Sequence changes in a minibinder against an Acidianus infernus ATP-binding cassette domain

The target was an ATP-binding cassette domain-containing protein from Acidianus infernus, possibly a single domain of it.

Target sequence: MLYYVPQKVSELTAYEFVLTARRPYVDFDYSKEDRKIALDALKEVGMLQFKDRLLTELSGGQLQKIYIARALASGANVLLFDEPTSNLDPKASSEVMRLLKRIGLYTNKAIIISIHGLTLAYRYSDIRTKNYGNRQD

Starting binder sequence: MSEERRPSPEFRREAIAIAERLVERYGGTEEGKGRQFELFAKYPNPNAPPIIIKNAESAEELLEIVKEVMN

This is the structural model for those sequences.
């Protein structure tokens, strides 16, 4: 489960922020494995090239991808995203939703998303939401 | 790796715990009305497609779906 707490985001790079997901496992400093997990999570969301960018220098869509990477780095097998696109334009919303779908379908993680119904009707290309469980692709 | 592996007991417990938390937060509330929940997962069943795409119209329905697909 992903849960964001308030903090000073203006002082963190994307890498530093993602690495904070490992903090519950740390006695006194992050291990090589923790750092690898953080970098792999950035790679998974397509943001590895921006690892040293400050969070304040990222677009809303890029920042949302960094939050997803942080969730991946936490080690949880099942991840919850509560309205993950509510503050994004349609293009960024579509990119984030496709990313979350890809993670759930192509990794060993399950993704649960809470969505307001109007968001489904308007922001996704597939208007036939009733058929999600029965789609043939 | 094997696509045929069943979800671990820990994986199943995590999924159910999340769905139960959503029922606690949204079940029977005005905030929960009009919400939908989607599940994207890779299901390790050798006799079925490995892809799970489910939509639920309530947190309670999501919990039932999770119990079924993570069995």
């Amino acid at each position: 489960m992903l849960y964001y707490v308030p903090q000073k985001v203006s002082e963190l790079t994307a890498y530093e922020f993602v690495l904070t997901a490992r903090r519950p496992y740390v006695d006194f400093d992050y291990s090589k494995e923790d750092r690898k997990i953080a970098l792999d999570a950035l790679k998974e969301v397509g943001m590895l090239q921006f690892k040293d960018r400050l969070l304040t220098e990222l677009s809303g869509g890029q920042l949302q991808k960094i939050y997803i990477a942080r969730a991946l780095a936490s080690g949880a097998n099942v991840l919850l995203f509560d309205e993950p696109t509510s503050n994004l334009d349609p293009k960024a919303s579509s990119e984030v939703m496709r990313l979350l779908k890809r993670i759930g379908l192509y990794t060993n993680k399950a993704i649960i998303i809470s969505i307001h119904g109007l968001t489904l009707a308007y922001r996704y290309s597939d208007i036939r939401t009733k058929n999600y469980g029965n789609r043939q692709d | 790796m094997s696509e045929e592996r069943r979800p671990s007991p820990e994986f199943r417990r995590e999924a159910i715990a999340i769905a139960e938390r959503l029922v606690e937060r949204y079940g029977g509330t005005e905030e929960g009305k009009g919400r939908q929940f989607e599940l994207f997962a890779k299901y390790p069943n050798p006799n079925a497609p490995p892809i799970i795409i489910k939509n639920a119209e309530s947190a309670e329905e999501l919990l039932e779906i999770v119990k079924e697909v993570m069995n």

All structures and binding outcomes here are computer predictions, and none was measured.

1. The first mutant combined R to F at position 35 with K to A at position 54. On the binder's first strand, R35 formed salt bridges with target D82 and E83 and a hydrogen bond with target S114, while K54 had no lasting contact. Carrying these changes, the binder was predicted to bind far worse than the starting design, and it could not be placed reliably. Losing the positive charge beside an acidic patch was the likelier cause.

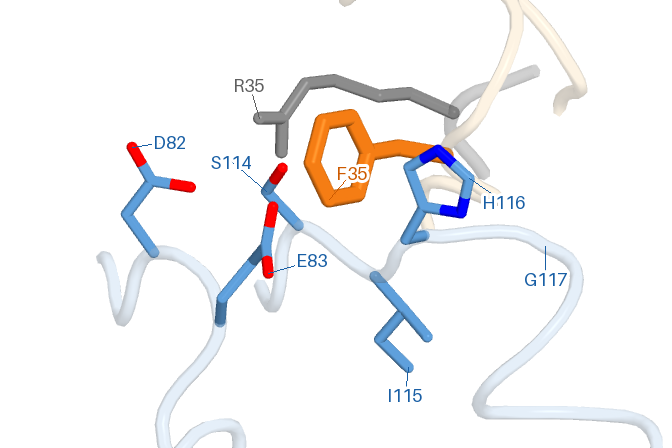
R to F at position 35 near target D82, E83 and S114, with the mutant laid onto the earlier pose (old side chain gray, new one orange, target residues blue). Throughout, dashed lines are the polar contacts of just the one model drawn; the description keeps to bonds found in a majority of the models.

2. This mutant had L to P at position 22, Y to A at 26, F to Y at 37 and E to P at 38. In the first helix, L22 touched target L80 and Y26 hydrogen-bonded to target D82. On the strand, F37 lay against target S114, and E38 touched target I115 and paired its backbone with target I113. Predicted recognition of the target was far poorer, with no dependable pose. Proline lacks a backbone NH, so it may have disrupted both the helix and the strand pairing.

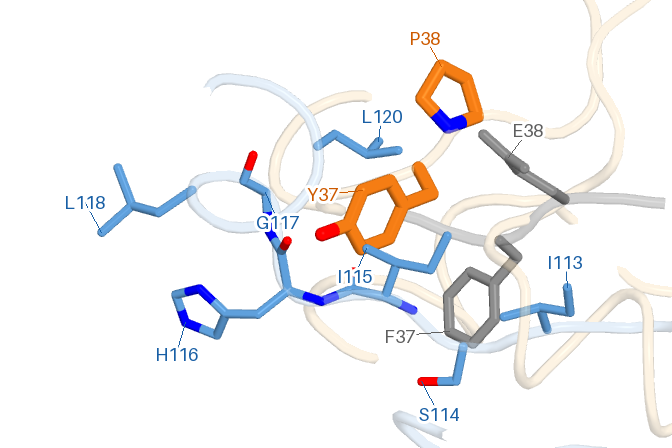
E to P at position 38 and F to Y at 37 near target I113, S114 and I115, with the mutant laid onto the earlier pose.

3. The changes were F to W at position 40 and K to Q at 42. Binder F40 rested against target L100, K101, I111 and I113 and paired its backbone with I111, and the K42 backbone bonded to target G104. Once both were in the sequence, predicted affinity was lower. W40 kept the old contacts and also reached target M97, whereas Q42 only grazed the target around G104. The lost backbone bond may have outweighed the added packing.

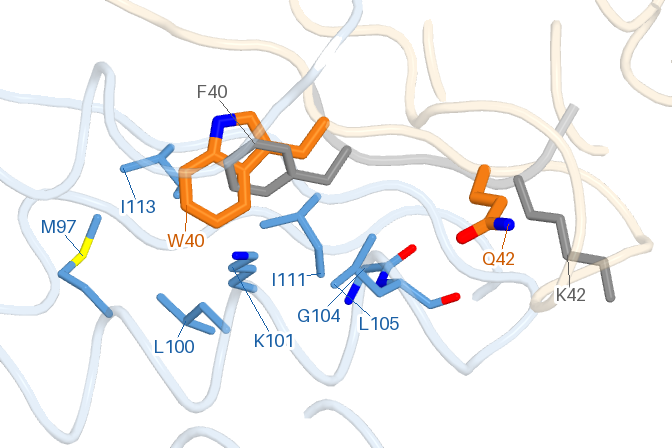
F to W at position 40 and K to Q at 42 among target M97, L100, K101, G104, I111 and I113.

4. Next came E to S at position 14 and I to F at 51. In the first helix, E14 hydrogen-bonded to target N77 and to the backbone of N77 and V78, while I51, on the second strand, touched target L105. The predicted effect on binding was about neutral. S14 lost the hydrogen bonds but still touched target V78, and F51 reached target Y106 as well as L105. Either the bonds mattered little or the new ring made up for them.

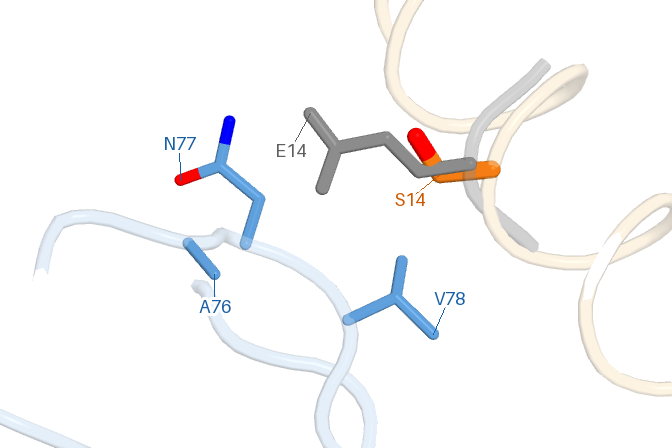
E to S at position 14 beside target A76, N77 and V78.

5. Here E to S at position 14 was paired with A to V at 15, replacing the glutamate bonded to target N77 and V78 and a small residue lying against V78. Predicted binding under these changes was impaired. Both new residues touched V78, but the pose shifted, and binder F40 lost its packing against target I111 while gaining target G104. Valine may have been too bulky, although this mutant also lacked the F51 that had accompanied S14 before.

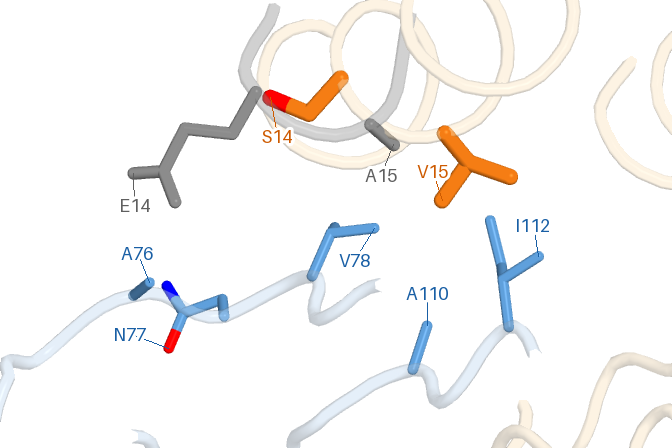
E to S at position 14 and A to V at 15 near target N77, V78, A110 and I112.

6. This mutant had I to F at position 18, K to I at 42, I to M at 52 and N to K at 55. Binder I18 nestled among target V78, L80 and I112, and K42 bonded to the target G104 backbone. I52 and N55 only brushed target L105 and L120, respectively. The binder was predicted to bind far worse than the running best and found no reliable position. A rigid ring may have crowded the hydrophobic patch around position 18, but no change was isolated.

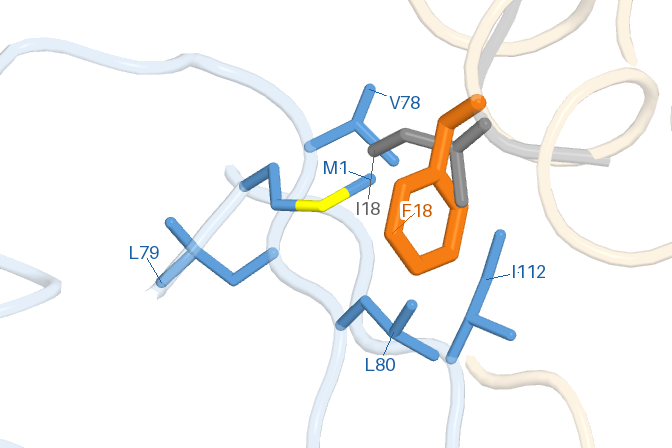
I to F at position 18 near target V78, L80 and I112, with the mutant laid onto the earlier pose.

7. The changes were Y to F at position 26, F to V at 40, K to M at 42 and N to Y at 55. The old residues had, in order, hydrogen-bonded to target D82, covered the surface around target K101 and I113, bonded to target G104 and grazed target L120. Modelled recognition was far poorer, and the complex was uncertain. F26 lacked the hydroxyl for bonding to D82, and V40 was probably too small to replace a ring.

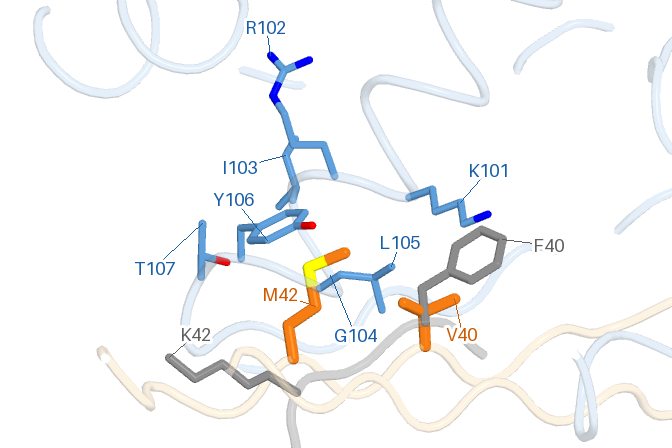
F to V at position 40 and K to M at 42 near target K101, G104 and L105, with the mutant laid onto the earlier pose.

8. L to K at position 39 was combined with I to Y at 53. Binder L39 lay at the fringe of target A110, I111 and I112, and I53 rested against target K101 and L105. With these in the sequence, expected affinity was far lower and no trustworthy pose emerged. Lysine may have brought a charge into hydrophobic surroundings, or tyrosine may have been too large for its site.

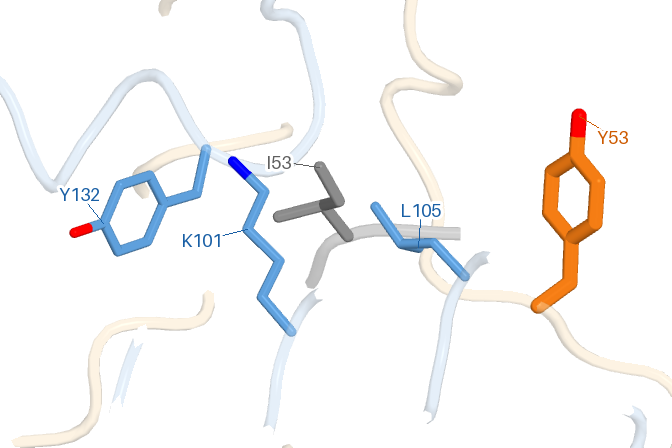
I to Y at position 53 near target K101, L105 and Y132, with the mutant laid onto the earlier pose.

9. Two charges were reversed, with E to K at position 14 and R to E at 35. E14 had bonded to target N77 and V78, and R35 to target D82, E83 and S114. The computed effect on binding was strongly unfavorable, leaving the binder's placement unresolved. E35 would have faced like charges, so repulsion was a plausible cause, although K14 may have contributed.

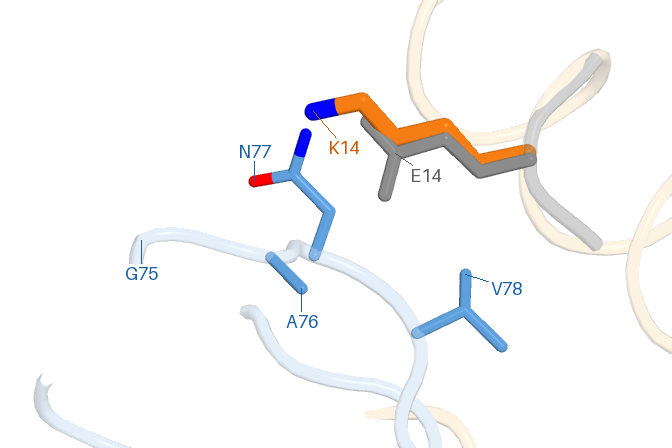
E to K at position 14 near target N77 and V78, with the mutant laid onto the earlier pose.

10. This mutant had E to Q at position 14, Q to E at 36, E to P at 38 and N to Q at 71. E14 bonded to target N77 and V78, the backbones of Q36 and E38 paired with target I115 and I113, and N71 had no regular contact. Predicted binding was severely impaired, with no credible pose. As in mutant 2, P38 probably interrupted the strand pairing.

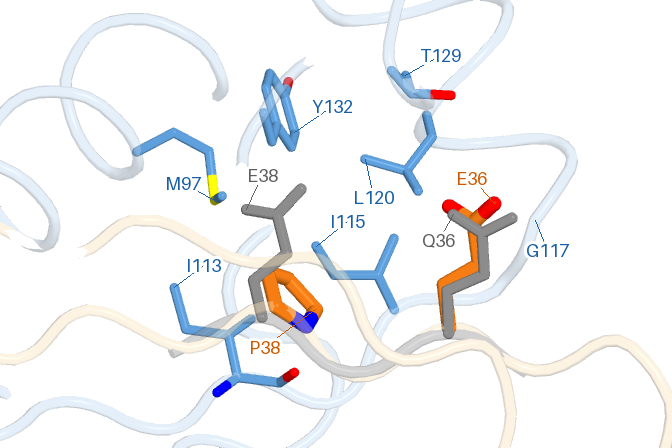
E to P at position 38 and Q to E at 36 near target I113 and I115, with the mutant laid onto the earlier pose.

11. The changes were F to Y at position 40 and L to F at 62. F40 lay against target L100, K101, I111 and I113, while L62, in the second helix, scarcely reached target I112. Carrying both, the binder was predicted to bind better, and it became the running best. Y40 kept the backbone bond to target I111 and lay against target K101, G104, L105 and I113. F62 now rested on target I112, as did binder L39. Fuller burial of that hydrophobic residue may have helped, but the credit could not be divided between the changes.

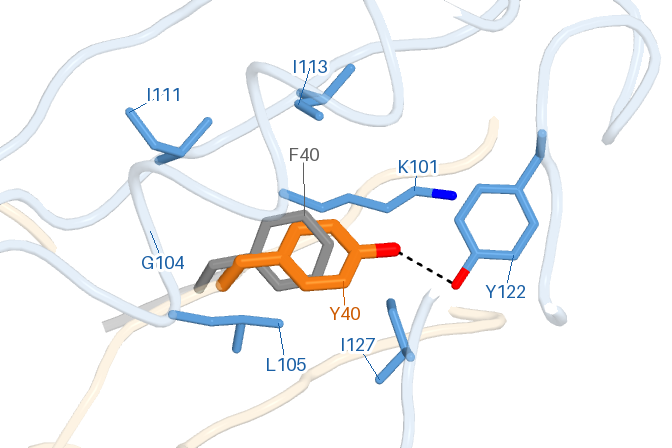
F to Y at position 40 among target K101, G104, L105, I111 and I113.

12. To the new running best were added E to F at position 10, Y to N at 26, K to Q at 42 and P to A at 49. E10 grazed target N77, Y26 bonded to and leaned on target D82, K42 bonded to target G104 and touched L105 through T107, and the loop residue P49 touched target K130. Predicted recognition was far poorer, and the binder could not be positioned with confidence. N26 was perhaps too short to reach D82, and Q42 had already appeared in a mutant that fared worse.

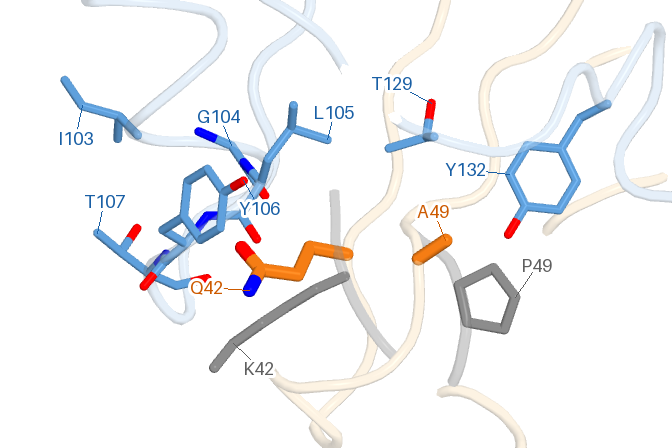
K to Q at position 42 and P to A at 49 near target G104, L105, Y106 and T107, with the mutant laid onto the earlier pose.

13. This mutant had E to Q at position 14, R to K at 25, I to L at 51 and N to R at 55. E14 bonded to target N77 and V78, and in the running best R25 formed a salt bridge with target D82, while I51 and N55 made no persistent contact. Once these changes were in place, predicted affinity was higher, and all were carried forward. Q14 kept the bonds to the target backbone, K25 kept the salt bridge, and R55 stayed clear of the target. Binder L51 and I53 now touched target L105 in place of I52. A better fit around that leucine was one possible, unisolated cause.

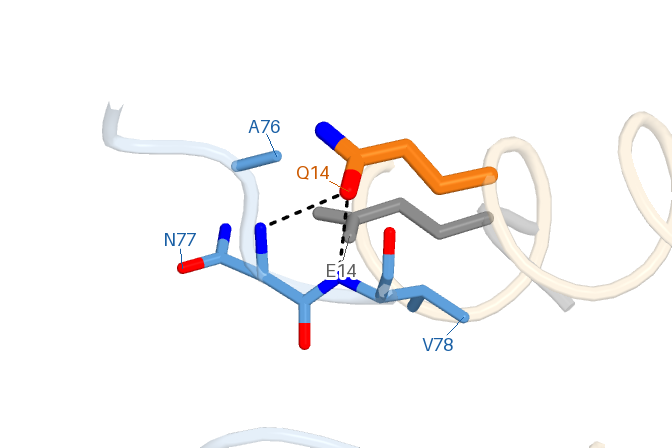
E to Q at position 14 beside target A76, N77 and V78.

14. Q to E at position 36 was combined with A to V at 41. The Q36 backbone paired with target I115, and A41 sat against target A110. The predicted effect on binding was unfavorable. E36 kept its pairing and V41 still touched A110, but binder Q14 lost its bonds to the target backbone and Y40 moved off target L105 toward L100 and I111. The larger valine may have nudged the neighboring contacts out of place.

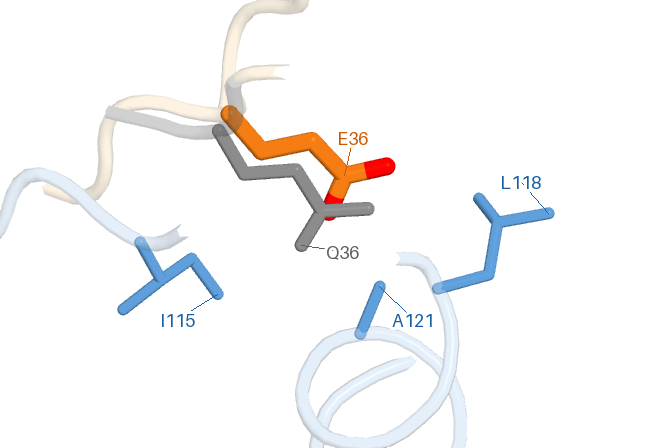
Q to E at position 36 near target I115, L118 and A121, with the old binder laid onto the new pose.

15. Q to E at position 36 was next paired with E to F at 38, two sites whose backbones bonded to target I115 and I113. Predicted binding was roughly preserved, and the running best was retained. Both backbone bonds survived, E36 touched target L118, and F38 reached target I115 and A121. These positions seemed to depend mainly on their backbones. The result also pointed to V41 as the problem in mutant 14, unless F38 was offsetting a cost of E36.

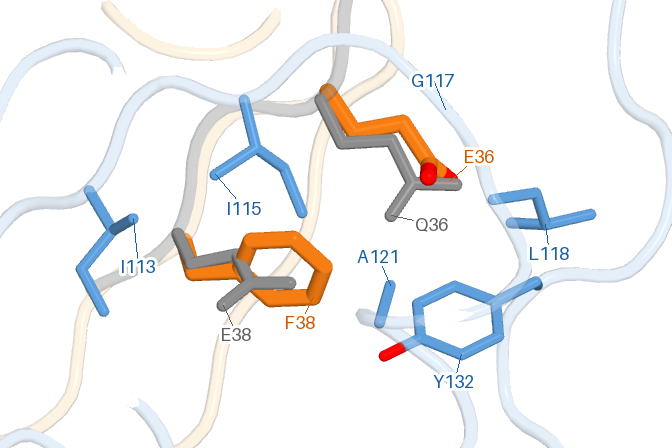
E to F at position 38 and Q to E at 36 near target I113, I115, L118 and A121, with the old binder laid onto the new pose.

16. The changes were Q to I at position 14, R to K at 21, E to D at 31 and R to T at 35. Q14 bonded to the backbone of target N77 and V78, R21 brushed target L80, and E31 had no stable contact. R35 engaged target D82, E83, S114 and H116. The binder was predicted to bind far worse than the running best, with no reliable pose. The short, uncharged T35 could not form salt bridges, a likely cause given the other replacements of R35, although I14 also lacked a polar side chain.

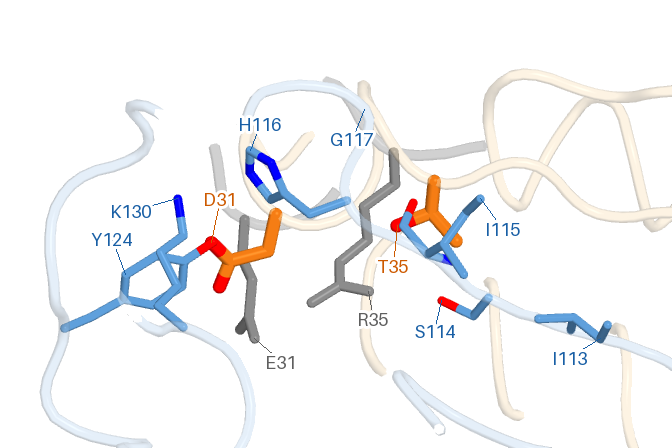
R to T at position 35 and E to D at 31 near target S114, H116 and G117, with the mutant laid onto the earlier pose.

The best design overall was mutant 13, which included the changes of mutant 11. It had a confidently modelled interface and was predicted to bind better than the starting design.

Final binder sequence: MSEERRPSPEFRRQAIAIAERLVEKYGGTEEGKGRQFELYAKYPNPNAPPLIIKRAESAEEFLEIVKEVMN

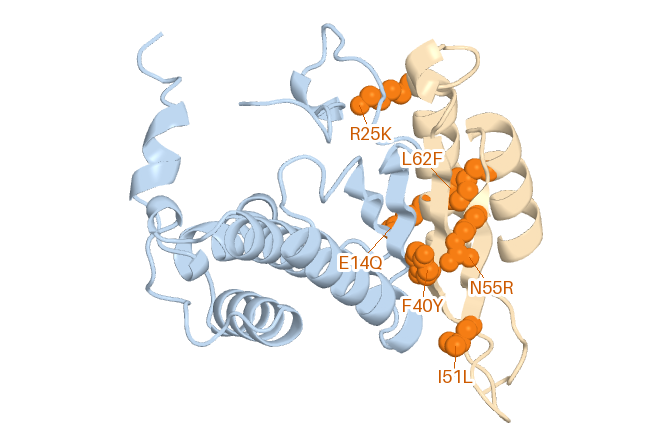
The whole final complex, with the target pale blue, the binder pale orange and the side chains that differ from the start as orange spheres.

The predictions favored a binder strand whose backbone, at positions 34 to 40, paired with target I111 to G117. Position 38 accepted glutamate or phenylalanine, but both mutants with proline there fared far worse. At the acidic patch of target D82 and E83, the favored residues were arginine at 35, a basic residue at 25 and tyrosine at 26. Every mutant that replaced R35 or Y26 fared far worse, though always with other changes present.

The hydrophobic surface of target V78, L80, A110 and I112 was best covered by binder F11, I18, L22 and F62, with small alanines at 15 and 41 and a hydrogen-bonding glutamine at 14. Against the target helix bearing K101 and L105, the predictions favored tyrosine at 40 and aliphatic residues at 51 and 53, with lysine retained at 42. With the caution that no change was tested alone, they argued against proline in the paired strand or mid-helix, loss of the positive charge at 35, a charge at 39, a small residue at 40, and extra bulk at 15, 18, 41 or 53.